Target, an archaeal pyridoxamine 5'-phosphate oxidase N-terminal domain-containing protein: MCRFATSSRTGEPHVVPVSYVWQEGLVYVVTDYKTRKLRNLRENPHAAILVDRPSTRPGILISGPVQLIEKGEEYRNIYNMFHKRLSWVRGDPWKEGEAPFVKMTPSFKASWGLGR

Starting binder, a nanobody (VHH): DVQLVESGGGLVQAGGSLRVSCAASGRSLSRYAMGWFRQAPGKEREFVAAIRWRSGSTYYADSVKGRFTISRDSAKNTVYLQMNSLKPEDTAVYYCAAAMVFGDAVTEYLLANGYWGQGTQVTVSS

Predicted starting complex, target first:
């Protein structure tokens, strides 16, 4: 679970929790078509995520441009990645066309507290 | 689009019971959770109860456990909140919410990503 930030064309901020997958330098999020975060991304295709843990204090901040992936082979590849990596997906699967994926290409990354 | 219409609010004496309903239209609910939030004057909107549509799993705020029961009728696309042993503190506008849930954090998805109804007033007199 991470905090997912978007903004409208005029800069009105919106922050919500989402599930995510990190794979090969890219961040993937799944959402519903009729959400404020998706409306924001259609107007302003930039996002940020914050991943932190209450008990250990490490954090990762990532931001960058996004693409919406709604169908096709790329959609199915992302879905398979979610299905393999996240147990809640295997317990509650969905079909292509029911929800878009957000693909974020990081242009800024910062982390803290990741030492061993 | 999901449209939500609440009904069943009203005035009830403390210790009494009331059932509120929320009818959903516009889409299949199979991947949705539906639930109830409430807001008393001068207070923030707070979670009351939720149900996952497909599994039937239920979630309750501590303040209502044992007194309130959430249920669903799949044929009518309707969720119900049965409120028993009502207290004056339960007085609020009750809002129905529905969201597709992608993970385990049902309450957060409803609050952050939900479709909302216009609310129904529940007033508990002493």
């Amino acid at each position: 679970m991470c905090r997912f930030a978007t903004s409208s064309r005029t800069g009105e901020p919106h922050v919500v929790p989402v599930s995510y997958v990190w794979q090969e330098g890219l961040v993937y999020v799944v959402t519903d078509y009729k959400t404020r975060k998706l409306r924001n991304l259609r107007e302003n295709p930039h996002a940020a995520i914050l991943v932190d843990r209450p008990s250990t204090r490490p954090g990762i901040l990532i931001s960058g441009p996004v693409q919406l992936i709604e169908k096709g082979e790329e959609y199915r590849n992302i879905y398979n990645m979610f299905h393999k990596r996240l147990s809640w997906v295997r317990g509650d699967p969905w079909k292509e066309g029911e929800a878009p994926f957000v693909k974020m290409t990081p242009s800024f990354k910062a982390s803290w507290g990741l030492g061993r | 689009d999901v449209q939500l219409v609440e009904s069943g609010g009203g005035l009830v004496q403390a210790g009494g019971s009331l059932r509120v309903s929320c009818a959903a239209s516009g889409r299949s609910l199979s991947r949705y959770a539906m639930g109830w939030f409430r807001q008393a004057p001068g207070k923030e909107r707070e979670f009351v109860a939720a149900i996952r549509w497909r599994s039937g799993s239920t979630y309750y705020a501590d303040s209502v456990k044992g007194r309130f029961t959430i249920s669903r009728d799949s044929a009518k696309n309707t969720v119900y909140l049965q409120m028993n042993s009502l207290k004056p503190e339960d007085t609020a506008v009750y809002y129905c919410a529905a969201a597709m849930v992608f993970g385990d954090a049902v309450t957060e998805y409803l609050l952050a990503n939900g479709y909302w109804g216009q609310g129904t007033q529940v007033t508990v007199s002493s």

The site on the target combines strand residues (His14, Val16, Pro17, Val30), helical residues (Arg36, Trp88, Gly91) and loop residues (Met1, Ser19, Thr31, Asp32, Lys34, Thr35, Asp92, Pro93, Trp94, Glu98, Ala99). It therefore offers aromatic and aliphatic surface alongside both acidic and basic side chains. Numbering is sequential along each chain and follows no antibody scheme.

All structures here are predicted, and each gain or loss is computed from them rather than measured. Every mutant is made from, and compared with, the baseline, meaning the best design so far. The first baseline is the starting nanobody, which cannot be placed reliably on the target.

## Mutant 1: G103L, Y109R, Y115L

These CDR3 substitutions give a predicted loss. They replace a flexible glycine, remove two aromatic rings and add a positive charge. Neither baseline nor mutant has a dependable binding geometry, so contacts cannot explain the result.

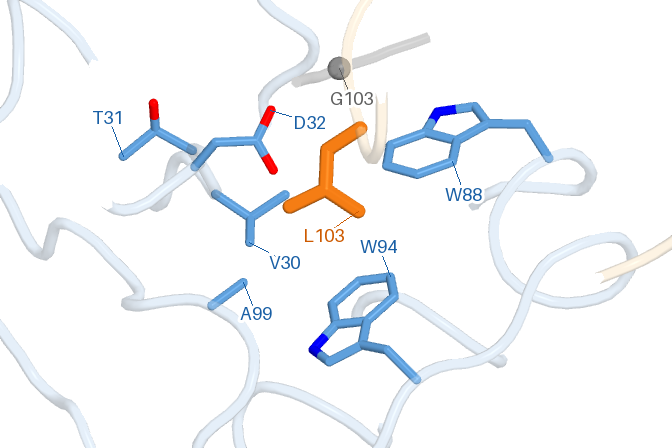
G103L with the old binder laid onto the new pose, showing the old residue in gray, the new side chain in orange and target residues, including Val30, Trp88 and Trp94, in blue. Throughout, dashed lines are the polar contacts of just the one model drawn; only those that persist from model to model count as bonds in the text.

## Mutant 2: Y32M, R54T, Y109E

With one substitution in each CDR, predicted affinity is essentially unchanged, and the baseline stays. In the mutant, Met32 makes no lasting contact, Thr54 grazes target Gly91 and Asp92, and Glu109 brushes target Pro17 and Lys37. Such marginal contacts probably contribute little.

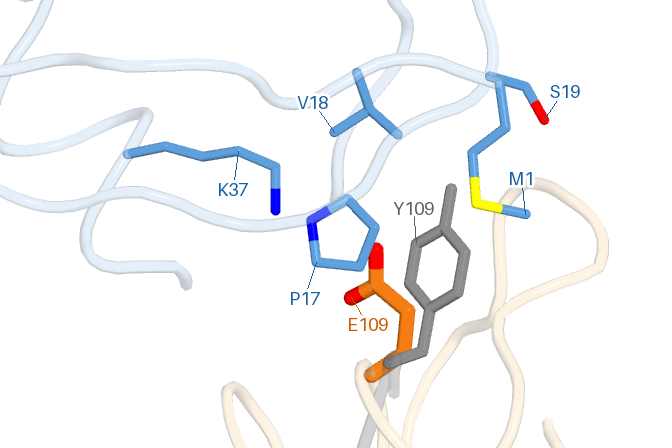
Y109E with target Pro17, Ser19 and Lys37.

## Mutant 3: R54W, M100R, Y115L

This combination produces neither a predicted gain nor a loss and is set aside. CDR2 trades an arginine for a large aromatic ring, while CDR3 acquires an arginine and loses a tyrosine. The nanobody's position remains uncertain.

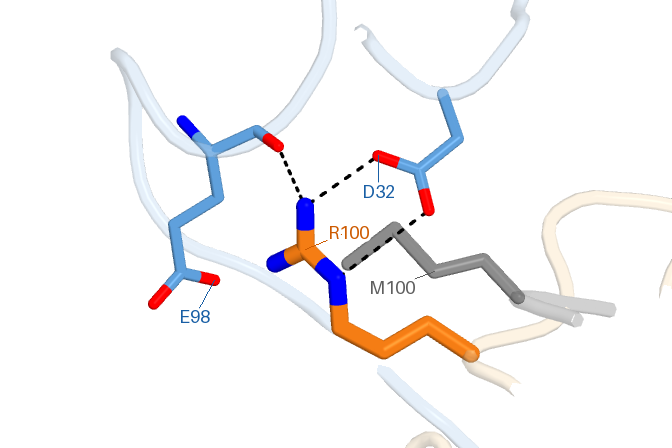
M100R with target Asp32 and Glu98.

## Mutant 4: R54N, G103K

Predicted affinity decreases with this pair, and no reliable contacts are available on either side of the comparison. As in mutant 1, a long side chain replaces binder Gly103. The loop may need glycine's small size or backbone freedom, although neither mutant isolates that change.

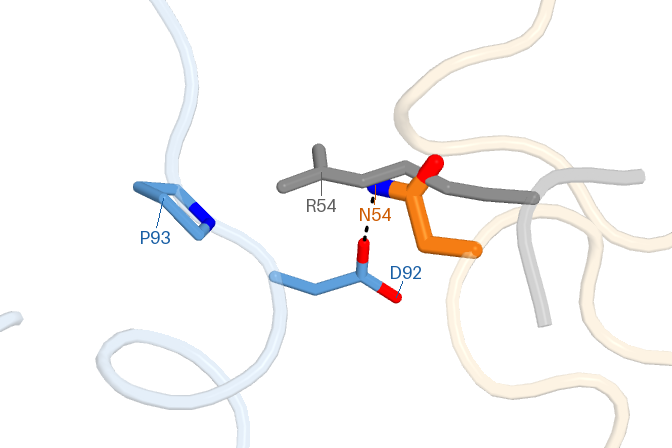
R54N with target Asp92 and Pro93.

## Mutant 5: A105I, A112Y, Y115R

Here predicted affinity stays about level. Enlarging two CDR3 alanines and exchanging a tyrosine for arginine does not settle the nanobody into a defined orientation, and the starting design is retained.

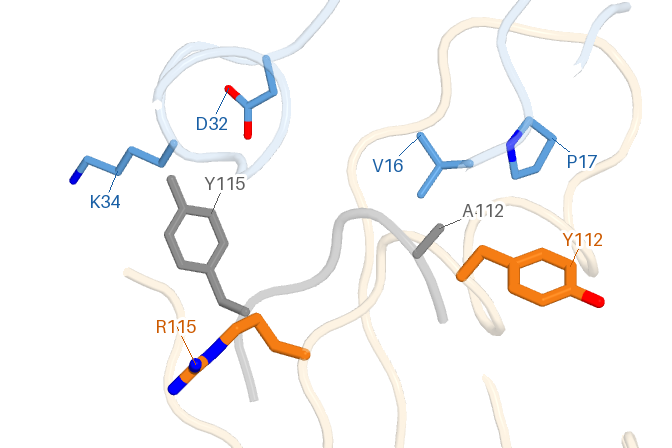
A112Y and Y115R with target Val16, Pro17, Asp32 and Lys34.

## Mutant 6: R27Y, R54K, F102Y

The prediction again shows little change. R27Y removes a charge from CDR1, R54K preserves one in CDR2, and F102Y adds a hydroxyl in CDR3. A tie between two designs without a reliable placement says little about what a formed interface would tolerate. None of the substitutions is kept.

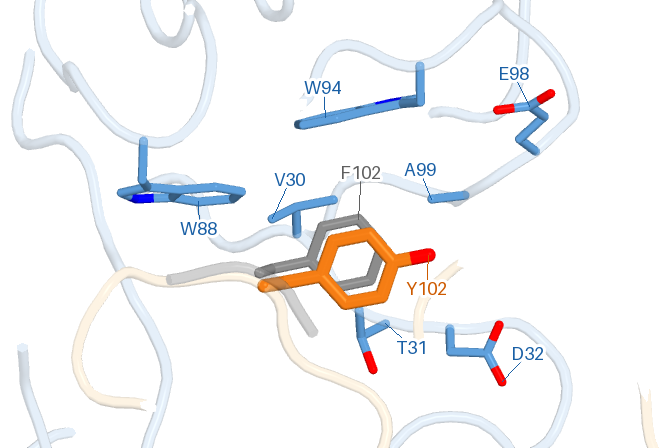
F102Y with target Val30, Asp32, Trp88 and Trp94.

## Mutant 7: F102A, G103L

A predicted loss follows these adjacent substitutions, which shift bulk from binder position 102 to 103. The binding geometry is still unresolved, so the removed ring and the replaced glycine are both possible causes.

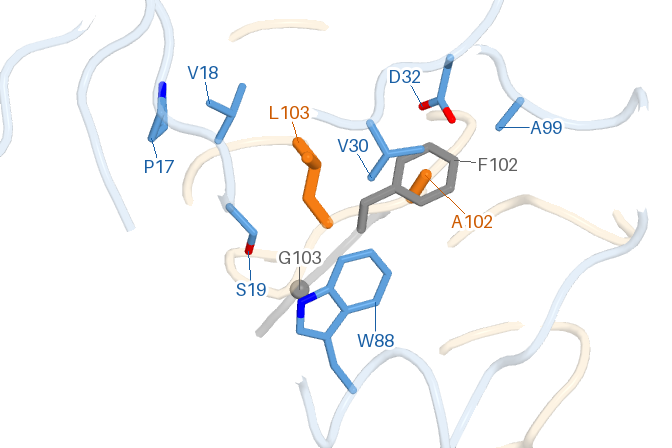
F102A and G103L with target Ser19, Val30 and Trp88.

## Mutant 8: S28N, M100W

This pair gives a predicted gain and becomes the baseline. The nanobody now adopts a defined pose, with Trp100 of CDR3 lying against target Asp32, Trp94, Glu98 and Ala99. Asn28 of CDR1 makes no persistent contact. The broad, rigid indole plausibly fits this surface better than flexible methionine, although M100W is not tested alone.

In this pose, binder Phe102 sits among target Val30, Thr31, Asp32, Trp88, Trp94 and Ala99, and makes a backbone hydrogen bond to target Ser19. Binder Arg31 and Arg54 pair with acidic target residues.

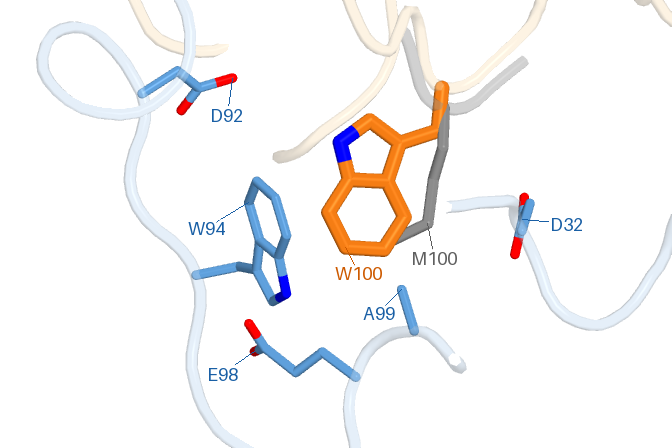
M100W with target Asp32, Trp94, Glu98 and Ala99.

## Mutant 9: Y32T, F102N, Y109M

Predicted affinity decreases sharply, and the defined pose disappears. In the baseline, binder Tyr32 hydrogen bonds to target Asp32, while binder Tyr109 only skims the surface around target Pro17. Threonine is probably too short to keep the hydrogen bond, and small, polar asparagine is a poor match for the largely hydrophobic pocket around binder Phe102. Either could drive the loss.

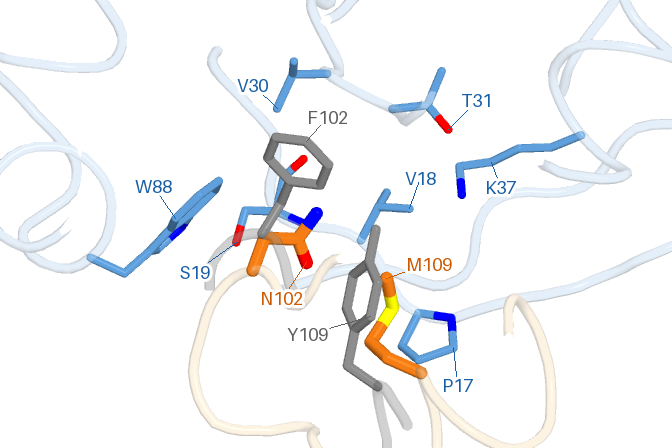
F102N and Y109M with target Pro17, Ser19, Val30 and Trp88.

## Mutant 10: Y32K, R54H, W100Y

The result is a large predicted loss, with no trustworthy placement. The binder gives up the Tyr32 hydroxyl that bonds to target Asp32 and the Arg54 charge that pairs with target Asp92. Tyrosine keeps position 100 aromatic but offers less surface than tryptophan. The effects cannot be separated.

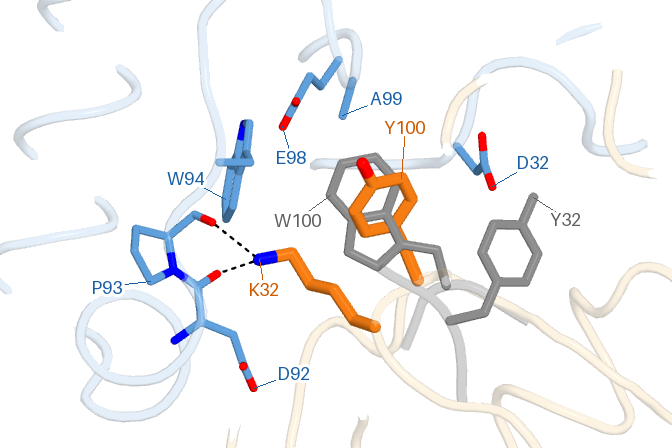
W100Y and Y32K with target Asp32, Trp94 and Glu98.

## Mutant 11: F102Y, D104S, A112V

Predicted affinity falls steeply with these substitutions, and the pose becomes uncertain. In the baseline, Asp104 rests against target Trp88, and Ala112 against target Val16 and Pro17. A branched valine may crowd the latter contact, and the Tyr102 hydroxyl may be costly to bury. F102Y also appears in the neutral mutant 6, but that baseline has no defined interface to lose.

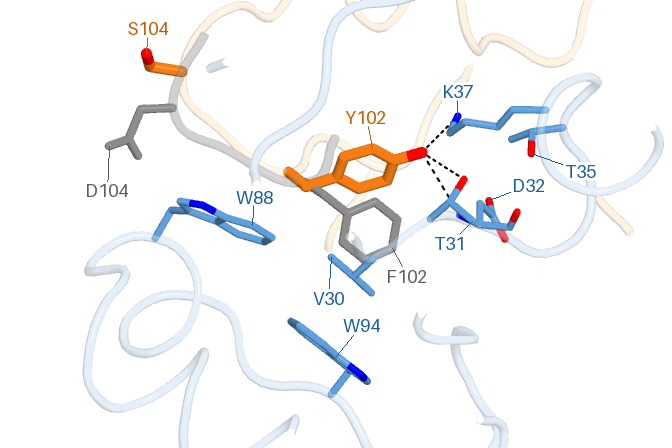
F102Y and D104S with target Val30, Asp32, Trp88 and Trp94.

## Mutant 12: F102S, N113K, Y115R

This set also brings a large predicted loss and leaves the orientation unresolved. Serine cannot fill the space occupied by binder Phe102. In the baseline, Asn113 contacts target Val16 and hydrogen bonds to target Lys37 and the Pro17 backbone, while Tyr115 leans on target Lys34 and bonds to its backbone. Positive charges at both positions could be repelled by those lysines.

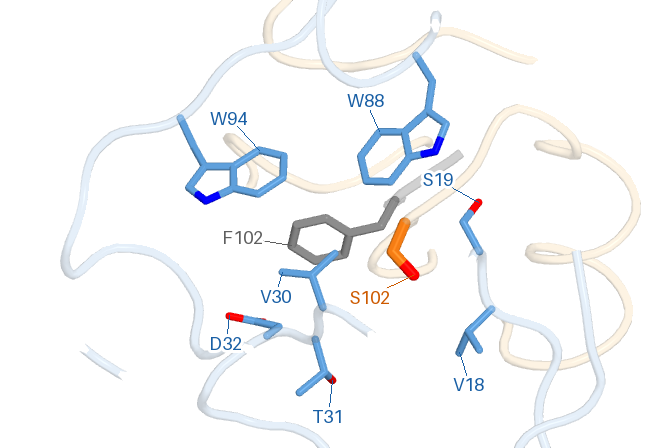
F102S with target Ser19, Val30, Trp88 and Trp94.

## Mutant 13: R31T, R54H, A105F

Predicted affinity decreases, so mutant 8 remains the baseline. There, Arg31 forms salt bridges with target Asp92 and Glu98, hydrogen bonds to the target Pro93 backbone and lies along target Trp94. Binder Arg54 also pairs with Asp92, whereas Ala105 scarcely reaches target Met1. The mutant cannot be placed reliably, plausibly because the acidic patch loses both arginine partners, though the bulk of Phe105 may contribute.

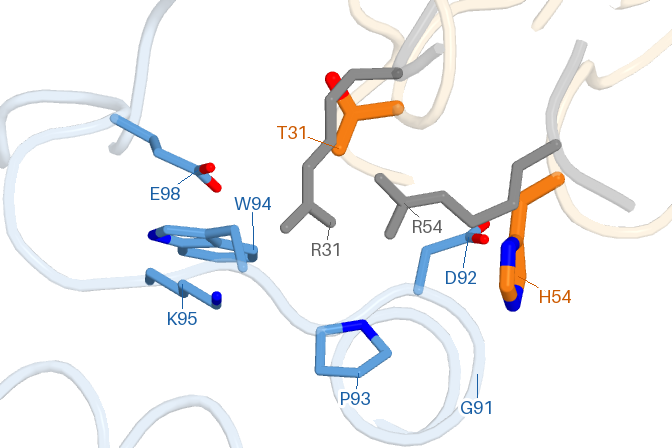
R31T and R54H with target Asp92, Pro93, Trp94 and Glu98.

## Mutant 14: S55Y, N113S, G114D

Predicted affinity increases, and all three substitutions are carried forward. Binder Ser55 and Gly114 make no stable contacts in the baseline. In their place, Tyr55 lies against target Asp92 and hydrogen bonds to it and to the Gly91 backbone, while Asp114 meets target Thr35 and Arg36 and bonds to the Arg36 backbone. A carboxylate should suit this basic stretch.

Ser113 gives up the contacts of Asn113, but binder Tyr109 gains a hydrogen bond to the backbone of target Ser19. Together, the new interactions appear to outweigh those lost.

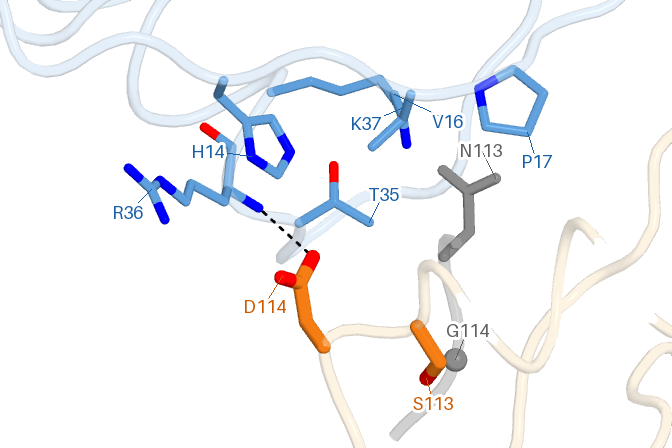
N113S and G114D with target Val16, Thr35, Arg36 and Lys37.

## Mutant 15: Y55F, G103A

Removing a hydroxyl and adding a methyl group yields a predicted loss. Phe55 still lies against target Asp92 but cannot hydrogen bond to it or to Gly91. Ala103 keeps glycine's faint contact with target Ser19 and Trp88 and just reaches Met1, while binder Tyr115 gains packing against target Lys34. The missing hydrogen bonds are a plausible cause, but every earlier replacement of Gly103 also accompanies a loss.

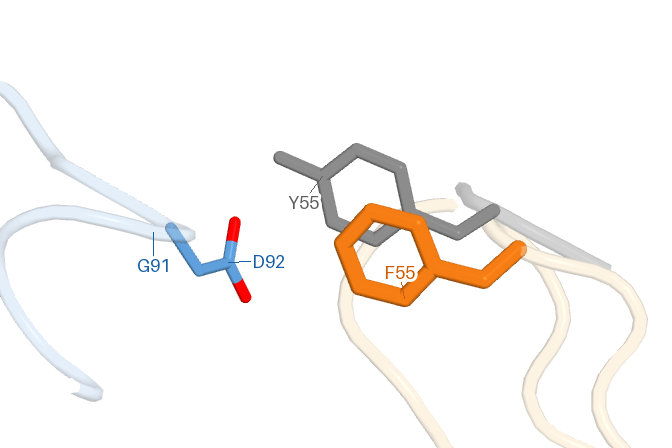
Y55F with target Gly91 and Asp92.

## Mutant 16: A105D, Y109Q, L111R

These polar CDR3 substitutions deliver a predicted gain over mutant 14 and define the new baseline. The contacts do not explain why. Asp105 touches target Met1, as alanine does in the previous baseline, and neither leucine nor arginine at position 111 engages the target steadily. Gln109 loses tyrosine's hydrogen bond to target Ser19 and has only glancing contact with Met1, Pro17 and Ser19.

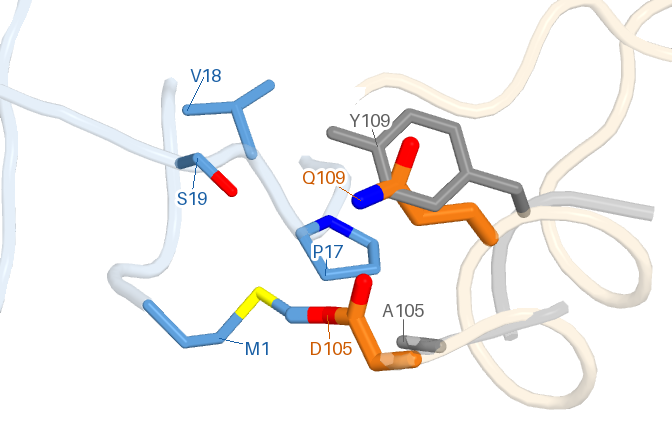
Y109Q and A105D with target Met1, Pro17 and Ser19.

## Mutant 17: R27K, F102I, D104G

A large predicted loss results, and the pose is no longer dependable. In the baseline, Arg27 forms a salt bridge with target Asp32 and lies against target Lys34 despite their like charges. Lysine keeps the charge but may not reproduce that geometry. Ile102 is hydrophobic but lacks the flat ring that contacts target Trp88 and Trp94. Binder Asp104 only grazes Trp88, though glycine there could loosen the loop.

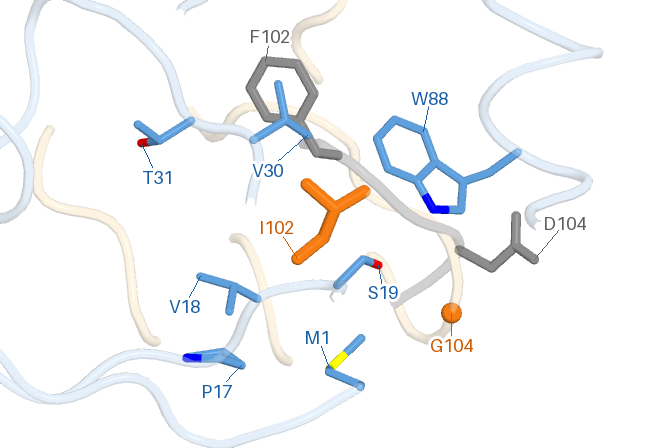
F102I and D104G with target Ser19, Val30, Thr31 and Trp88.

## Final design

The best design is mutant 16: DVQLVESGGGLVQAGGSLRVSCAASGRNLSRYAMGWFRQAPGKEREFVAAIRWRYGSTYYADSVKGRFTISRDSAKNTVYLQMNSLKPEDTAVYYCAAAWVFGDDVTEQLRASDYWGQGTQVTVSS

It carries S28N, S55Y, M100W, A105D, Y109Q, L111R, N113S and G114D. Its predicted gain over the start is large, and its interface is modelled with moderate confidence.

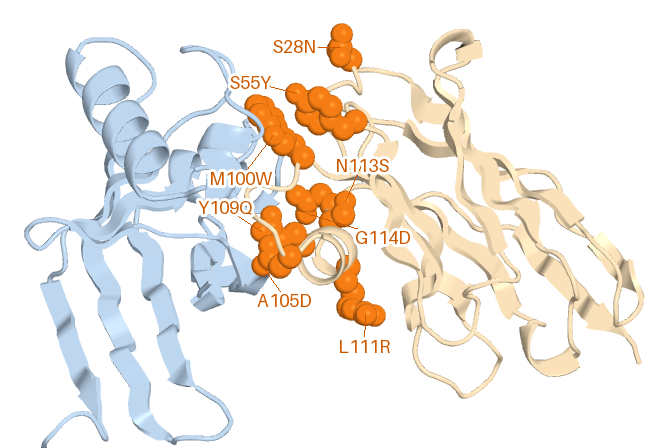
The final complex, with the target in pale blue, the binder in pale orange and side chains that differ from the start as orange spheres.

## What the predictions favor

The predictions favor an aromatic core in CDR3, with Trp100 against target Trp94 and Ala99, and Phe102 among target Val30, Trp88 and Trp94. Once the pose is defined, every mutant replacing either residue shows a large predicted loss, although each carries other substitutions too.

Around that core, the favored chemistry complements the target's charges. Binder Arg27, Arg31 and Arg54 form salt bridges with the acidic group of target Asp32, Asp92 and Glu98, and Tyr32 hydrogen bonds to Asp32. On the basic side, binder Asp114 and Tyr115 bond to the backbones of target Arg36 and Lys34, respectively. Binder Glu108 and the small Ala112 cover target Pro17, and Asp105 meets target Met1. Tyrosine may be preferable to phenylalanine at position 55, though its contacts are not evident in the final interface.

The changes to avoid, all inferred from combined substitutions, are shrinking the core aromatics or making them more polar, removing the arginines that face acidic residues, adding positive charge at binder positions 113 and 115, and enlarging Gly103 or, in the formed interface, Ala112.